# A minibinder for dTTP/UTP pyrophosphatase

The target was dTTP/UTP pyrophosphatase from Gammaproteobacteria.

Target sequence: MADAAQLILASASPRRRELLAQLGVVFRVQPAEIDETPHRGELAAAFAQRMAREKAQAAYQCSPAALPILAADTVVGIDQQILGKPRGRADAIEMLQSLSGRSHWVYSALALQSRAGLHEKLCATQVWFKALSPRAINVYWETGEPKDKAGAYGIQGLGGLFVERIDGSYTGVMGLPIFETGQLLAACGILDA

Starting binder: DEEYAEEMAEFLKLFYIFYKKAKKNGGDKDEIEEYQKRLKRFKAKFLKIIEENGFYKYLYLLV

The two are predicted to dock like this:
């Protein structure tokens, strides 16, 4: 039936696979390994855009077919800092403390590389956290959920209890903004607009 | 500290809710399996705290 892939997703993220599948697209997964070190002074949005672009380009170089490559990158930014995955318990606690009782930005960048060129989208979402007690932060770490998440939280899981409000895209915070993805895929003829 | 144990109890109740929801919706098998491992570890940590401090009123949550 749909044995022929229309697209390559350059991401190992299970959540991005599920989100992309919701659009009814037939795709293959081919993660790209790149240097994910921010440049000195690089702003969170620019870093996310560069990462998505570099992932798409790296995967395209390894693709023998002319299939389009979709890559994404999701970055948490606060106080001109980029919050990646915590390096351990102390780092996660520090991240969650910095997010507590404040708003922060989540940037999800998309890059679609095809024979026609490179097309990009940036989804920016403002996220408000309630004030977090030190006890709640420590117990949240013990759940294991923050270990592999940028900013040490996941909005779709237990970390959703911390999120008071968002202004933007919920799927953008999850890691693959469905609206912007649909626009890119429609423009390249994979989906109807 | 009993306030810590009470916080763990509240998270555990939610942990069960999210786990049941993930299984019901037929989500990613790898994510469901990872969730099970996290839940098992969390329960073990909570049991240790209950036993060390005599907080047996929370024991029913681990059944």
């Amino acid at each position: 039936m749909a044995d022929a892939a229309q697209l390559i997703l350059a991401s190992a993220s299970p959540r991005r696979r599920e989100l992309l599948a919701q659009l009814g697209v037939v795709f293959r997964v081919q993660p790209a390994e790149i240097d994910e070190t921010p440049h000195r002074g690089e702003l969170a949005a620019a870093f996310a855009q560069r990462m998505a672009r570099e992932k798409a380009q790296a995967a395209y170089q390894c693709s023998p077919a002319a299939l389009p490559i979709l890559a994404a990158d999701t970055v948490v930014g606060i106080d001109q800092q980029i919050l990646g995955k915590p390096r351990g318990r102390a780092d996660a606690i520090e991240m969650l403390q910095s997010l507590s009782g404040r708003s922060h930005w989540v940037y999800s960048a998309l890059a679609l590389q095809s024979r026609a060129g490179l097309h990009e989208k940036l989804c920016a979402t403002q996220v408000w956290f309630k004030a977090l007690s030190p006890r709640a932060i420590n117990v949240y770490w013990e759940t294991g959920e923050p270990k592999d998440k940028a900013g040490a939280y996941g909005i779709q899981g237990l970390g959703g209890l911390f999120v008071e409000r968002i202004d933007g895209s919920y799927t953008g915070v999850m890691g693959l903004p469905i609206f912007e993805t649909g626009q890119l895929l429609a423009a390249c003829g994979i989906l109807d607009a | 500290d009993e306030e810590y144990a009470e916080e763990m109890a509240e998270f555990l109740k939610l942990f069960y809710i999210f786990y049941k929801k993930a299984k019901k919706n037929g989500g990613d098998k790898d994510e469901i399996e990872e969730y099970q491992k996290r839940l098992k570890r969390f329960k073990a940590k909570f049991l240790k705290i209950i036993e060390e401090n005599g907080f047996y009123k929370y024991l029913y949550l681990l059944v």

All structures and binding outcomes described here were computed rather than measured.

## The second helix and its neighbors

Step 1 made the binder swaps D28S, Y35Q and R38K. D28, in a loop, had formed a salt bridge with target R17. On the second helix, Y35 had grazed target L158, and R38 had rested against target G144 and E145, near the like-charged K149.

The set was predicted to be harmless but no improvement, so the starting sequence remained the working design. S28 and Q35 made no lasting contacts, while K38 stayed by target G144 and K149. The loop's salt bridge therefore seemed dispensable in this combination.

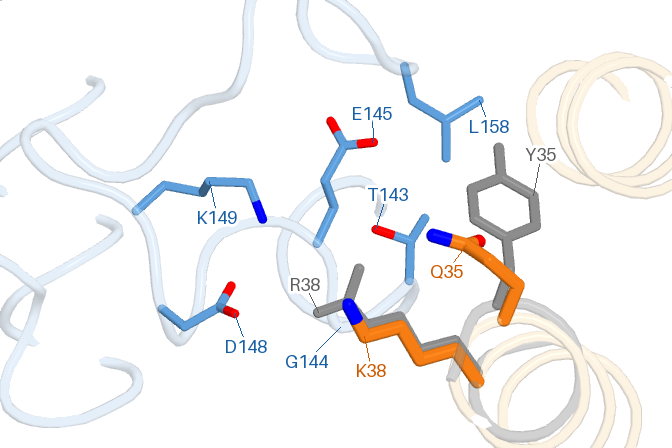
R38K and Y35Q near target G144, E145, K149 and L158, with old side chains gray, new ones orange and target residues blue. Here and below, any dashes link polar atoms that lie close in one sampled model; some don't hold up in repeat predictions, and the text doesn't count them.

Step 2 combined D1L, F18Y and E31S. D1 had brushed target R135, F18 on the first helix had covered target G157 and L158, and E31 on the second had touched target P14, close to the negative E18.

The modelled interaction got weaker. Y18 kept target G157 but lost L158, S31 only skimmed target P14, and L1 had no stable partner. Tyrosine's added hydroxyl may have suited the nonpolar patch poorly, though the swaps were not tested separately.

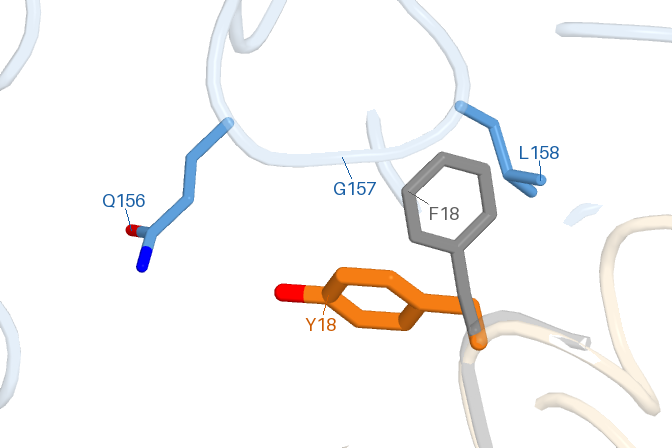
F18Y beside target Q156, G157 and L158.

Step 3 introduced G27K, R38H and F42A. G27 had lightly touched target E18, R38 had lain along target G144 and E145, and F42 had pressed against target V139, E142 and T143.

This variant came out far behind in the prediction, with no reliable placement on the target and thus no contacts to read. Alanine removes nearly all of phenylalanine's side chain, so lost packing was one plausible cause. Replacing a flexible loop glycine was another.

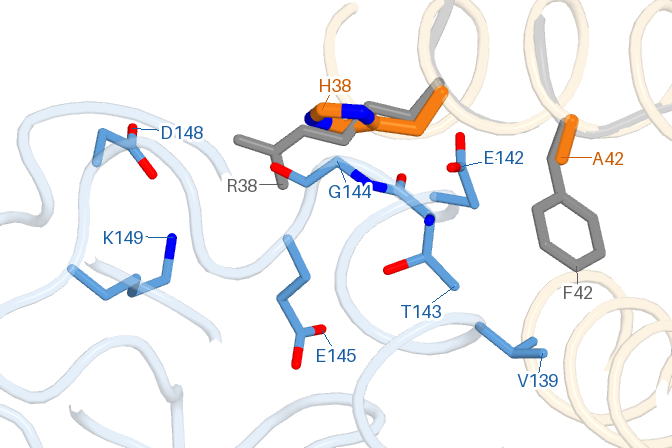
R38H and F42A laid onto the working design's pose, near target V139, E142, T143 and E145.

In step 4 the swaps were E3D, E31Y and R38T. E3 had made a salt bridge with target R135, E31 had sat on target P14, and R38 had reached target G144 and E145.

They were predicted to be very harmful, and the binder's position became uncertain. Aspartate and threonine are shorter than the residues they replaced and may have fallen short of their partners, while tyrosine added bulk at position 31.

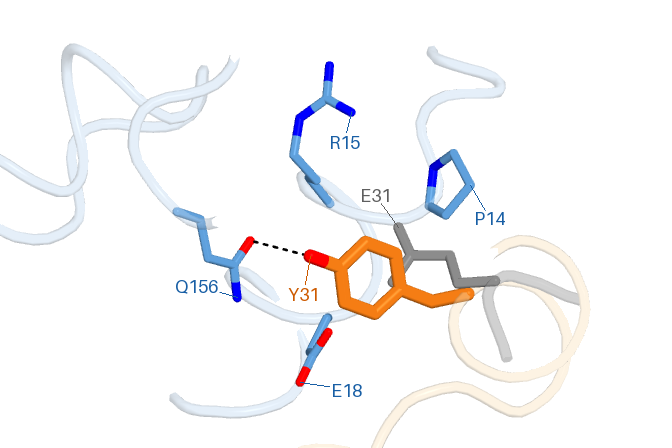
E31Y with target P14, R15 and E18.

Step 5 tried F15L, K29P and E31W. F15 had contacted target T143 and L158, K29 had lacked a regular partner, and E31 had lain by target P14 and E18.

The trio was predicted to diminish binding sharply. L15 retained only target L158, W31 rested on target P14, and P29 stayed out of contact. Binder R38 lost target E145, while binder F11 and L14 picked up target T143 and L158, respectively. These modest shifts did not explain so large a drop.

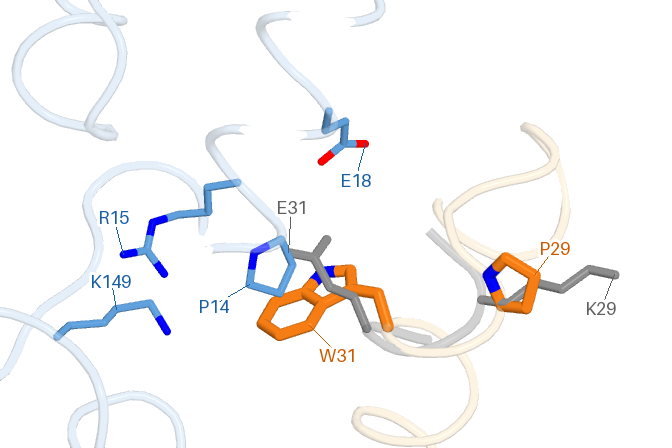
E31W and K29P near target P14, R15, E18 and K149.

## Aromatic side chains along both helices

Step 6 brought E7R, F18D and E31D. E7 had stretched across target R135, A136 and V139, F18 had lain over target G157 and L158, and E31 had met target P14.

The modelled interaction became much weaker, with no dependable bound arrangement. Two problems seemed likely: R7 would put a positive charge beside target R135, and D18 would put a charge against a nonpolar surface, where shedding its water is costly.

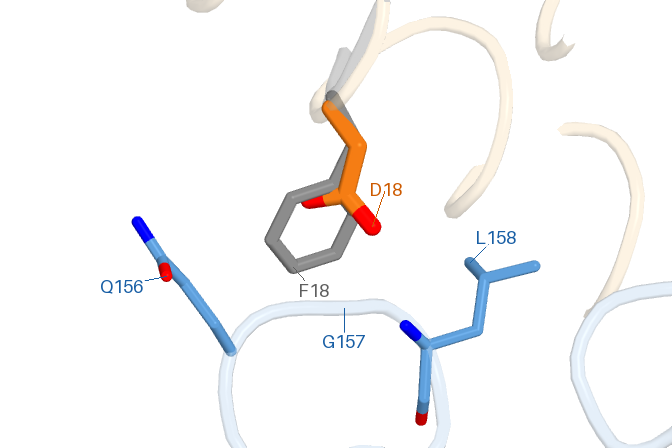
F18D superimposed on the working design's pose, beside target Q156, G157 and L158.

Step 7 consisted of D1I, Y35I and F42H. D1 and Y35 had made only glancing contact with target R135 and L158, respectively, whereas F42 had sat against target V139, E142 and T143.

The prediction put this variant far behind and could not settle where it bound. Because F42 had been the most engaged of the three, suspicion fell on histidine, whose ring is smaller and more polar.

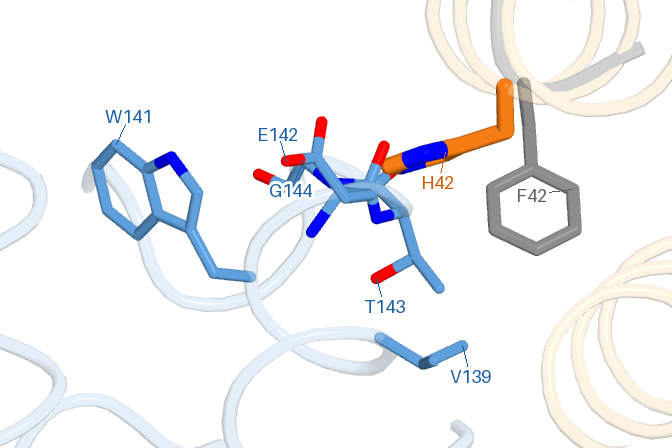
F42H laid onto the working design's pose, with target V139, E142 and T143.

Step 8 made F18W, D28Y and K45E. F18 had contacted target G157 and L158, while D28 and K45 had formed salt bridges with target R17 and E142, respectively.

Together they were predicted to be strongly harmful, and no trustworthy complex emerged. Reversing the charge at position 45 probably turned attraction to target E142 into repulsion. The larger ring at 18 may also have fitted badly.

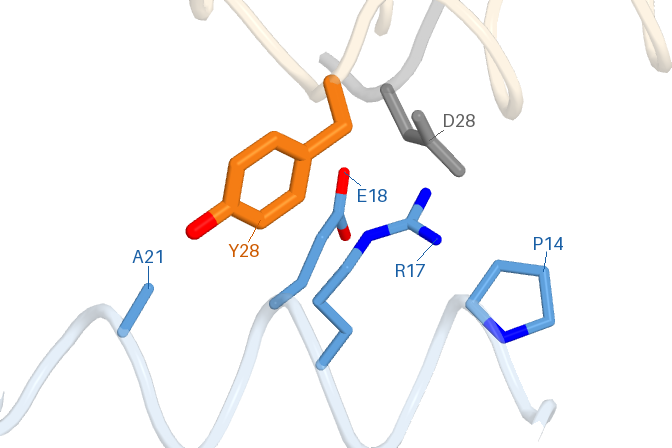
D28Y near target P14, R17, E18 and A21.

Step 9 grouped Y4L, F11Y and K45Y. Y4 had leaned on target V139, F11 had nestled among target V139, Y140, L158 and F162, and K45 had paired with target E142.

Predicted binding diminished greatly, leaving the pose unresolved. A hydroxyl at position 11 might have been buried without a hydrogen-bond partner, and tyrosine at 45 could not supply lysine's positive charge.

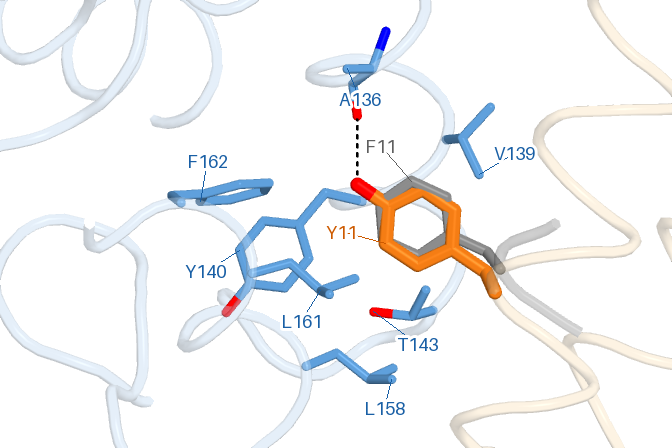
F11Y among target V139, Y140, L158 and F162.

Step 10 tested F15L, E31K and F42L. F15 had touched target T143 and L158, E31 had neighbored target P14 and E18, and F42 had covered target V139, E142 and T143.

This design fell far behind in the prediction and had no convincing placement. Lysine should complement target E18, so the loss of two aromatic rings was the likelier cause. Leucine is hydrophobic too, but lacks phenylalanine's broad, flat face.

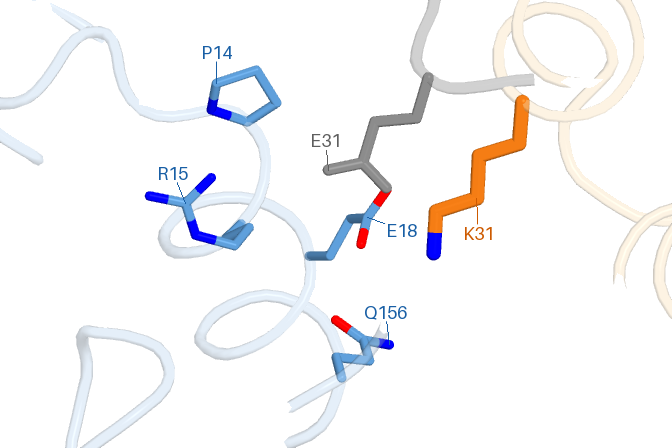
E31K beside target P14, R15 and E18.

## The first helix and the flanking charges

Step 11 joined E7T, F15Y and R38F. E7 had spanned target R135, A136 and V139, F15 had met target T143 and L158, and R38 had bordered target G144 and E145.

The modelled interaction got far weaker, and the contacts could not be assigned. Threonine is short and a poor helix former, and phenylalanine at 38 would face a highly charged target loop. Either could have contributed, as could the hydroxyl at 15.

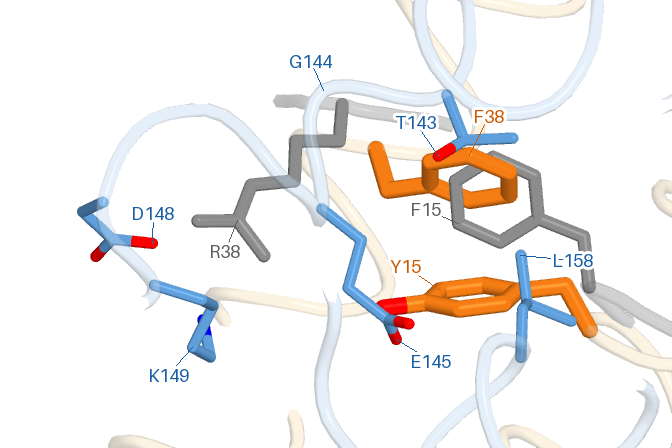
R38F and F15Y near target T143, E145, D148 and L158.

Step 12 changed only the first helix, with E3Q, L14R and F15I. E3 had paired with target R135, L14 had rested on target L161, and F15 had contacted target T143 and L158.

The swaps were predicted to be very harmful. Yet Q3 hydrogen-bonded to target R135, and R14 and I15 kept their predecessors' partners. Binder D1 even gained a salt bridge with target R135, and binder F11 reached target T143. The contacts left the result unexplained, although placing a charge against target L161 may have been costly.

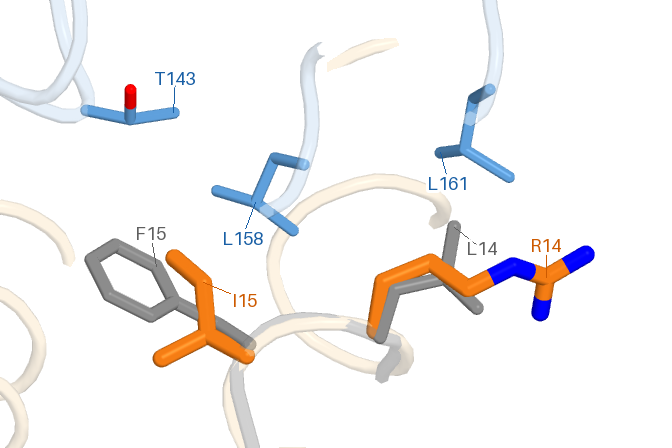
F15I and L14R with target T143, L158 and L161.

Step 13 applied E7Q, F11V and E31D. E7 had touched target R135, A136 and V139, F11 had filled the space by target V139, Y140, L158 and F162, and E31 had lain against target P14.

The variant came out behind in the prediction. Q7 and V11 each held only target V139, and D31 lost target P14 while remaining near the like-charged E18. All three positions gave up contact, which probably explained the decline. Valine appeared too small to span the hydrophobic patch.

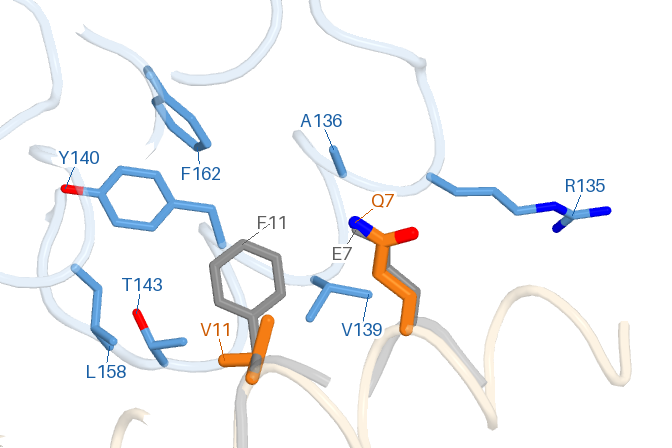
F11V and E7Q near target R135, V139, Y140, L158 and F162.

Step 14 used E7R, F15S and E31D. The old side chains had contacted target R135, A136 and V139 from position 7, target T143 and L158 from 15, and target P14 from 31.

This set was predicted to diminish binding severely, and no pose could be trusted. It shared E7R and E31D with step 6, which suggested a common cause in like charges near target R135 and E18. Serine may also have been too short at 15.

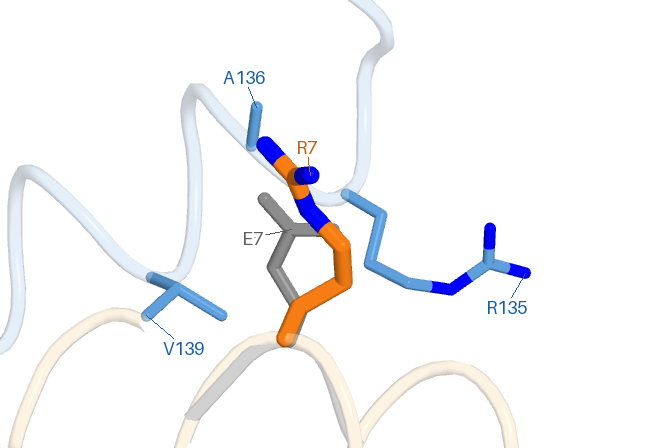
E7R overlaid on the working design's pose, by target R135, A136 and V139.

Step 15 combined E3A, L14W and E31K. E3 had formed its salt bridge with target R135, L14 had touched target L161, and E31 had sat on target P14 near E18.

The modelled interaction got stronger, and all three swaps entered the working design. A3 still touched target R135, W14 lay on target L161, and K31 formed a salt bridge with target E18. Binder R38 gained a salt bridge with target E145 and was no longer close to target K149, while binder F11 lost target L158.

Turning repulsion into attraction at 31 plausibly helped, as might tryptophan's larger surface. However, E31K had also appeared in step 10, so it was no guarantee of a gain.

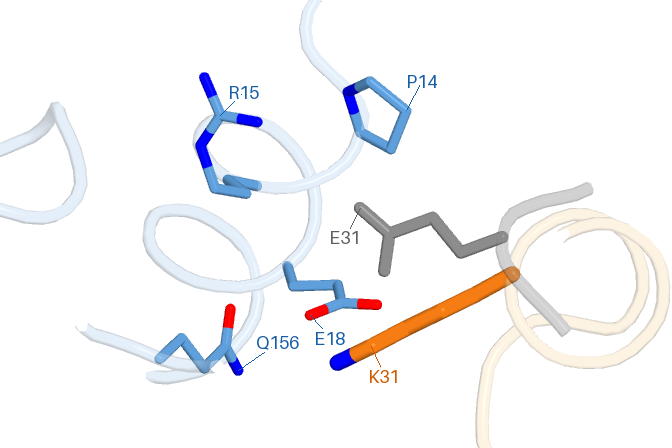
E31K with target P14, R15, E18 and Q156.

Step 16 added E7Y, K31R and R38M to the new working design. E7 had lain across target R135, A136 and V139, and K31 had paired with target E18. R38 had made a salt bridge with target E145 and a hydrogen bond to the backbone of target T143.

The prediction placed the variant far behind. Y7 kept the old contacts and hydrogen-bonded to target S133, and R31 kept the salt bridge while touching target P14. M38 merely rested on target E145, and binder E34 ended up near the like-charged target D148. Losing arginine's polar bonds at 38 seemed the most likely cost.

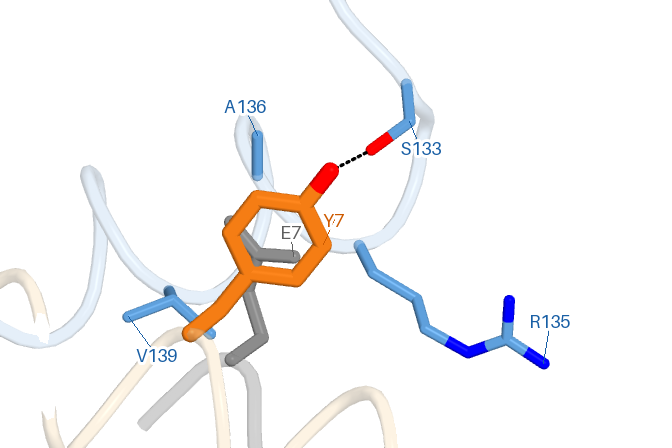
E7Y near target S133, R135, A136 and V139.

Step 17 tried A3L, F15Q and K31L. A3 had touched target R135, F15 had covered target T143 and L158, and K31 had held the salt bridge with target E18.

These swaps were predicted to boost binding and were carried forward. L3 and Q15 kept the same partners, while L31 traded the salt bridge for packing against target P14 and R15. Binder F11 gained target T143 and L158, binder D30 formed a salt bridge with target R17, and binder R38 lost its bridge to target E145. Better packing at 11 and 31 may have outweighed the lost charge pairs, though no single swap could be credited.

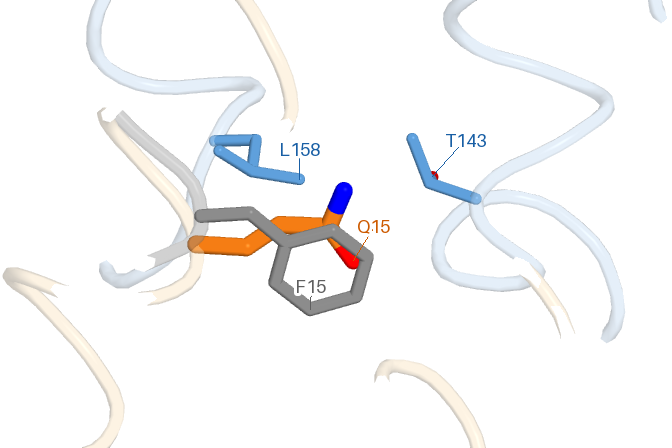
F15Q beside target T143 and L158.

## The interface as a whole

The design from step 17 was the best overall and came out ahead of the start in the prediction. Its net swaps were E3L, L14W, F15Q and E31L.

Final binder: DELYAEEMAEFLKWQYIFYKKAKKNGGDKDLIEEYQKRLKRFKAKFLKIIEENGFYKYLYLLV

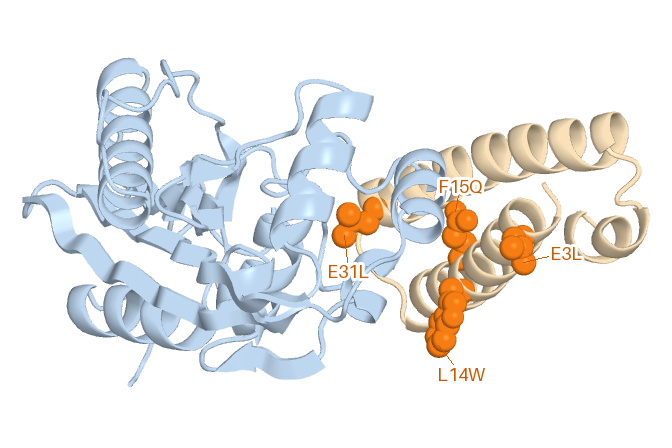
The final complex, with the target pale blue, the binder pale orange and side chains that differ from the start as orange spheres.

The predictions favored a hydrophobic center built on binder phenylalanines: F11 against target V139, Y140, T143, L158 and F162, F18 over target G157 and L158, and F42 on target V139, E142 and T143. Every variant that altered one of them fell behind, although always alongside other swaps. Binder Y4, E7 and M8 also surrounded target V139, and binder W14 covered target L161.

Around that center, they favored keeping binder E7 by target R135, binder K45 by target E142, and a long, positive side chain at 38, where arginine ended up paired with target D148. Binder D28 and D30 both met target R17, though the D28 bridge appeared optional.

Other binder positions followed less simple rules. Position 3 accepted alanine or leucine without a salt bridge. Position 15 accepted glutamine and so needed no ring, although sets containing leucine, isoleucine, serine or tyrosine there fared badly. Position 31 appeared in improved designs as lysine or leucine, but never as aspartate or an aromatic residue.

Overall, the predictions argued against shrinking the three central rings or making them more polar, removing the positive charge at 38, and reversing the charges at 7 and 45.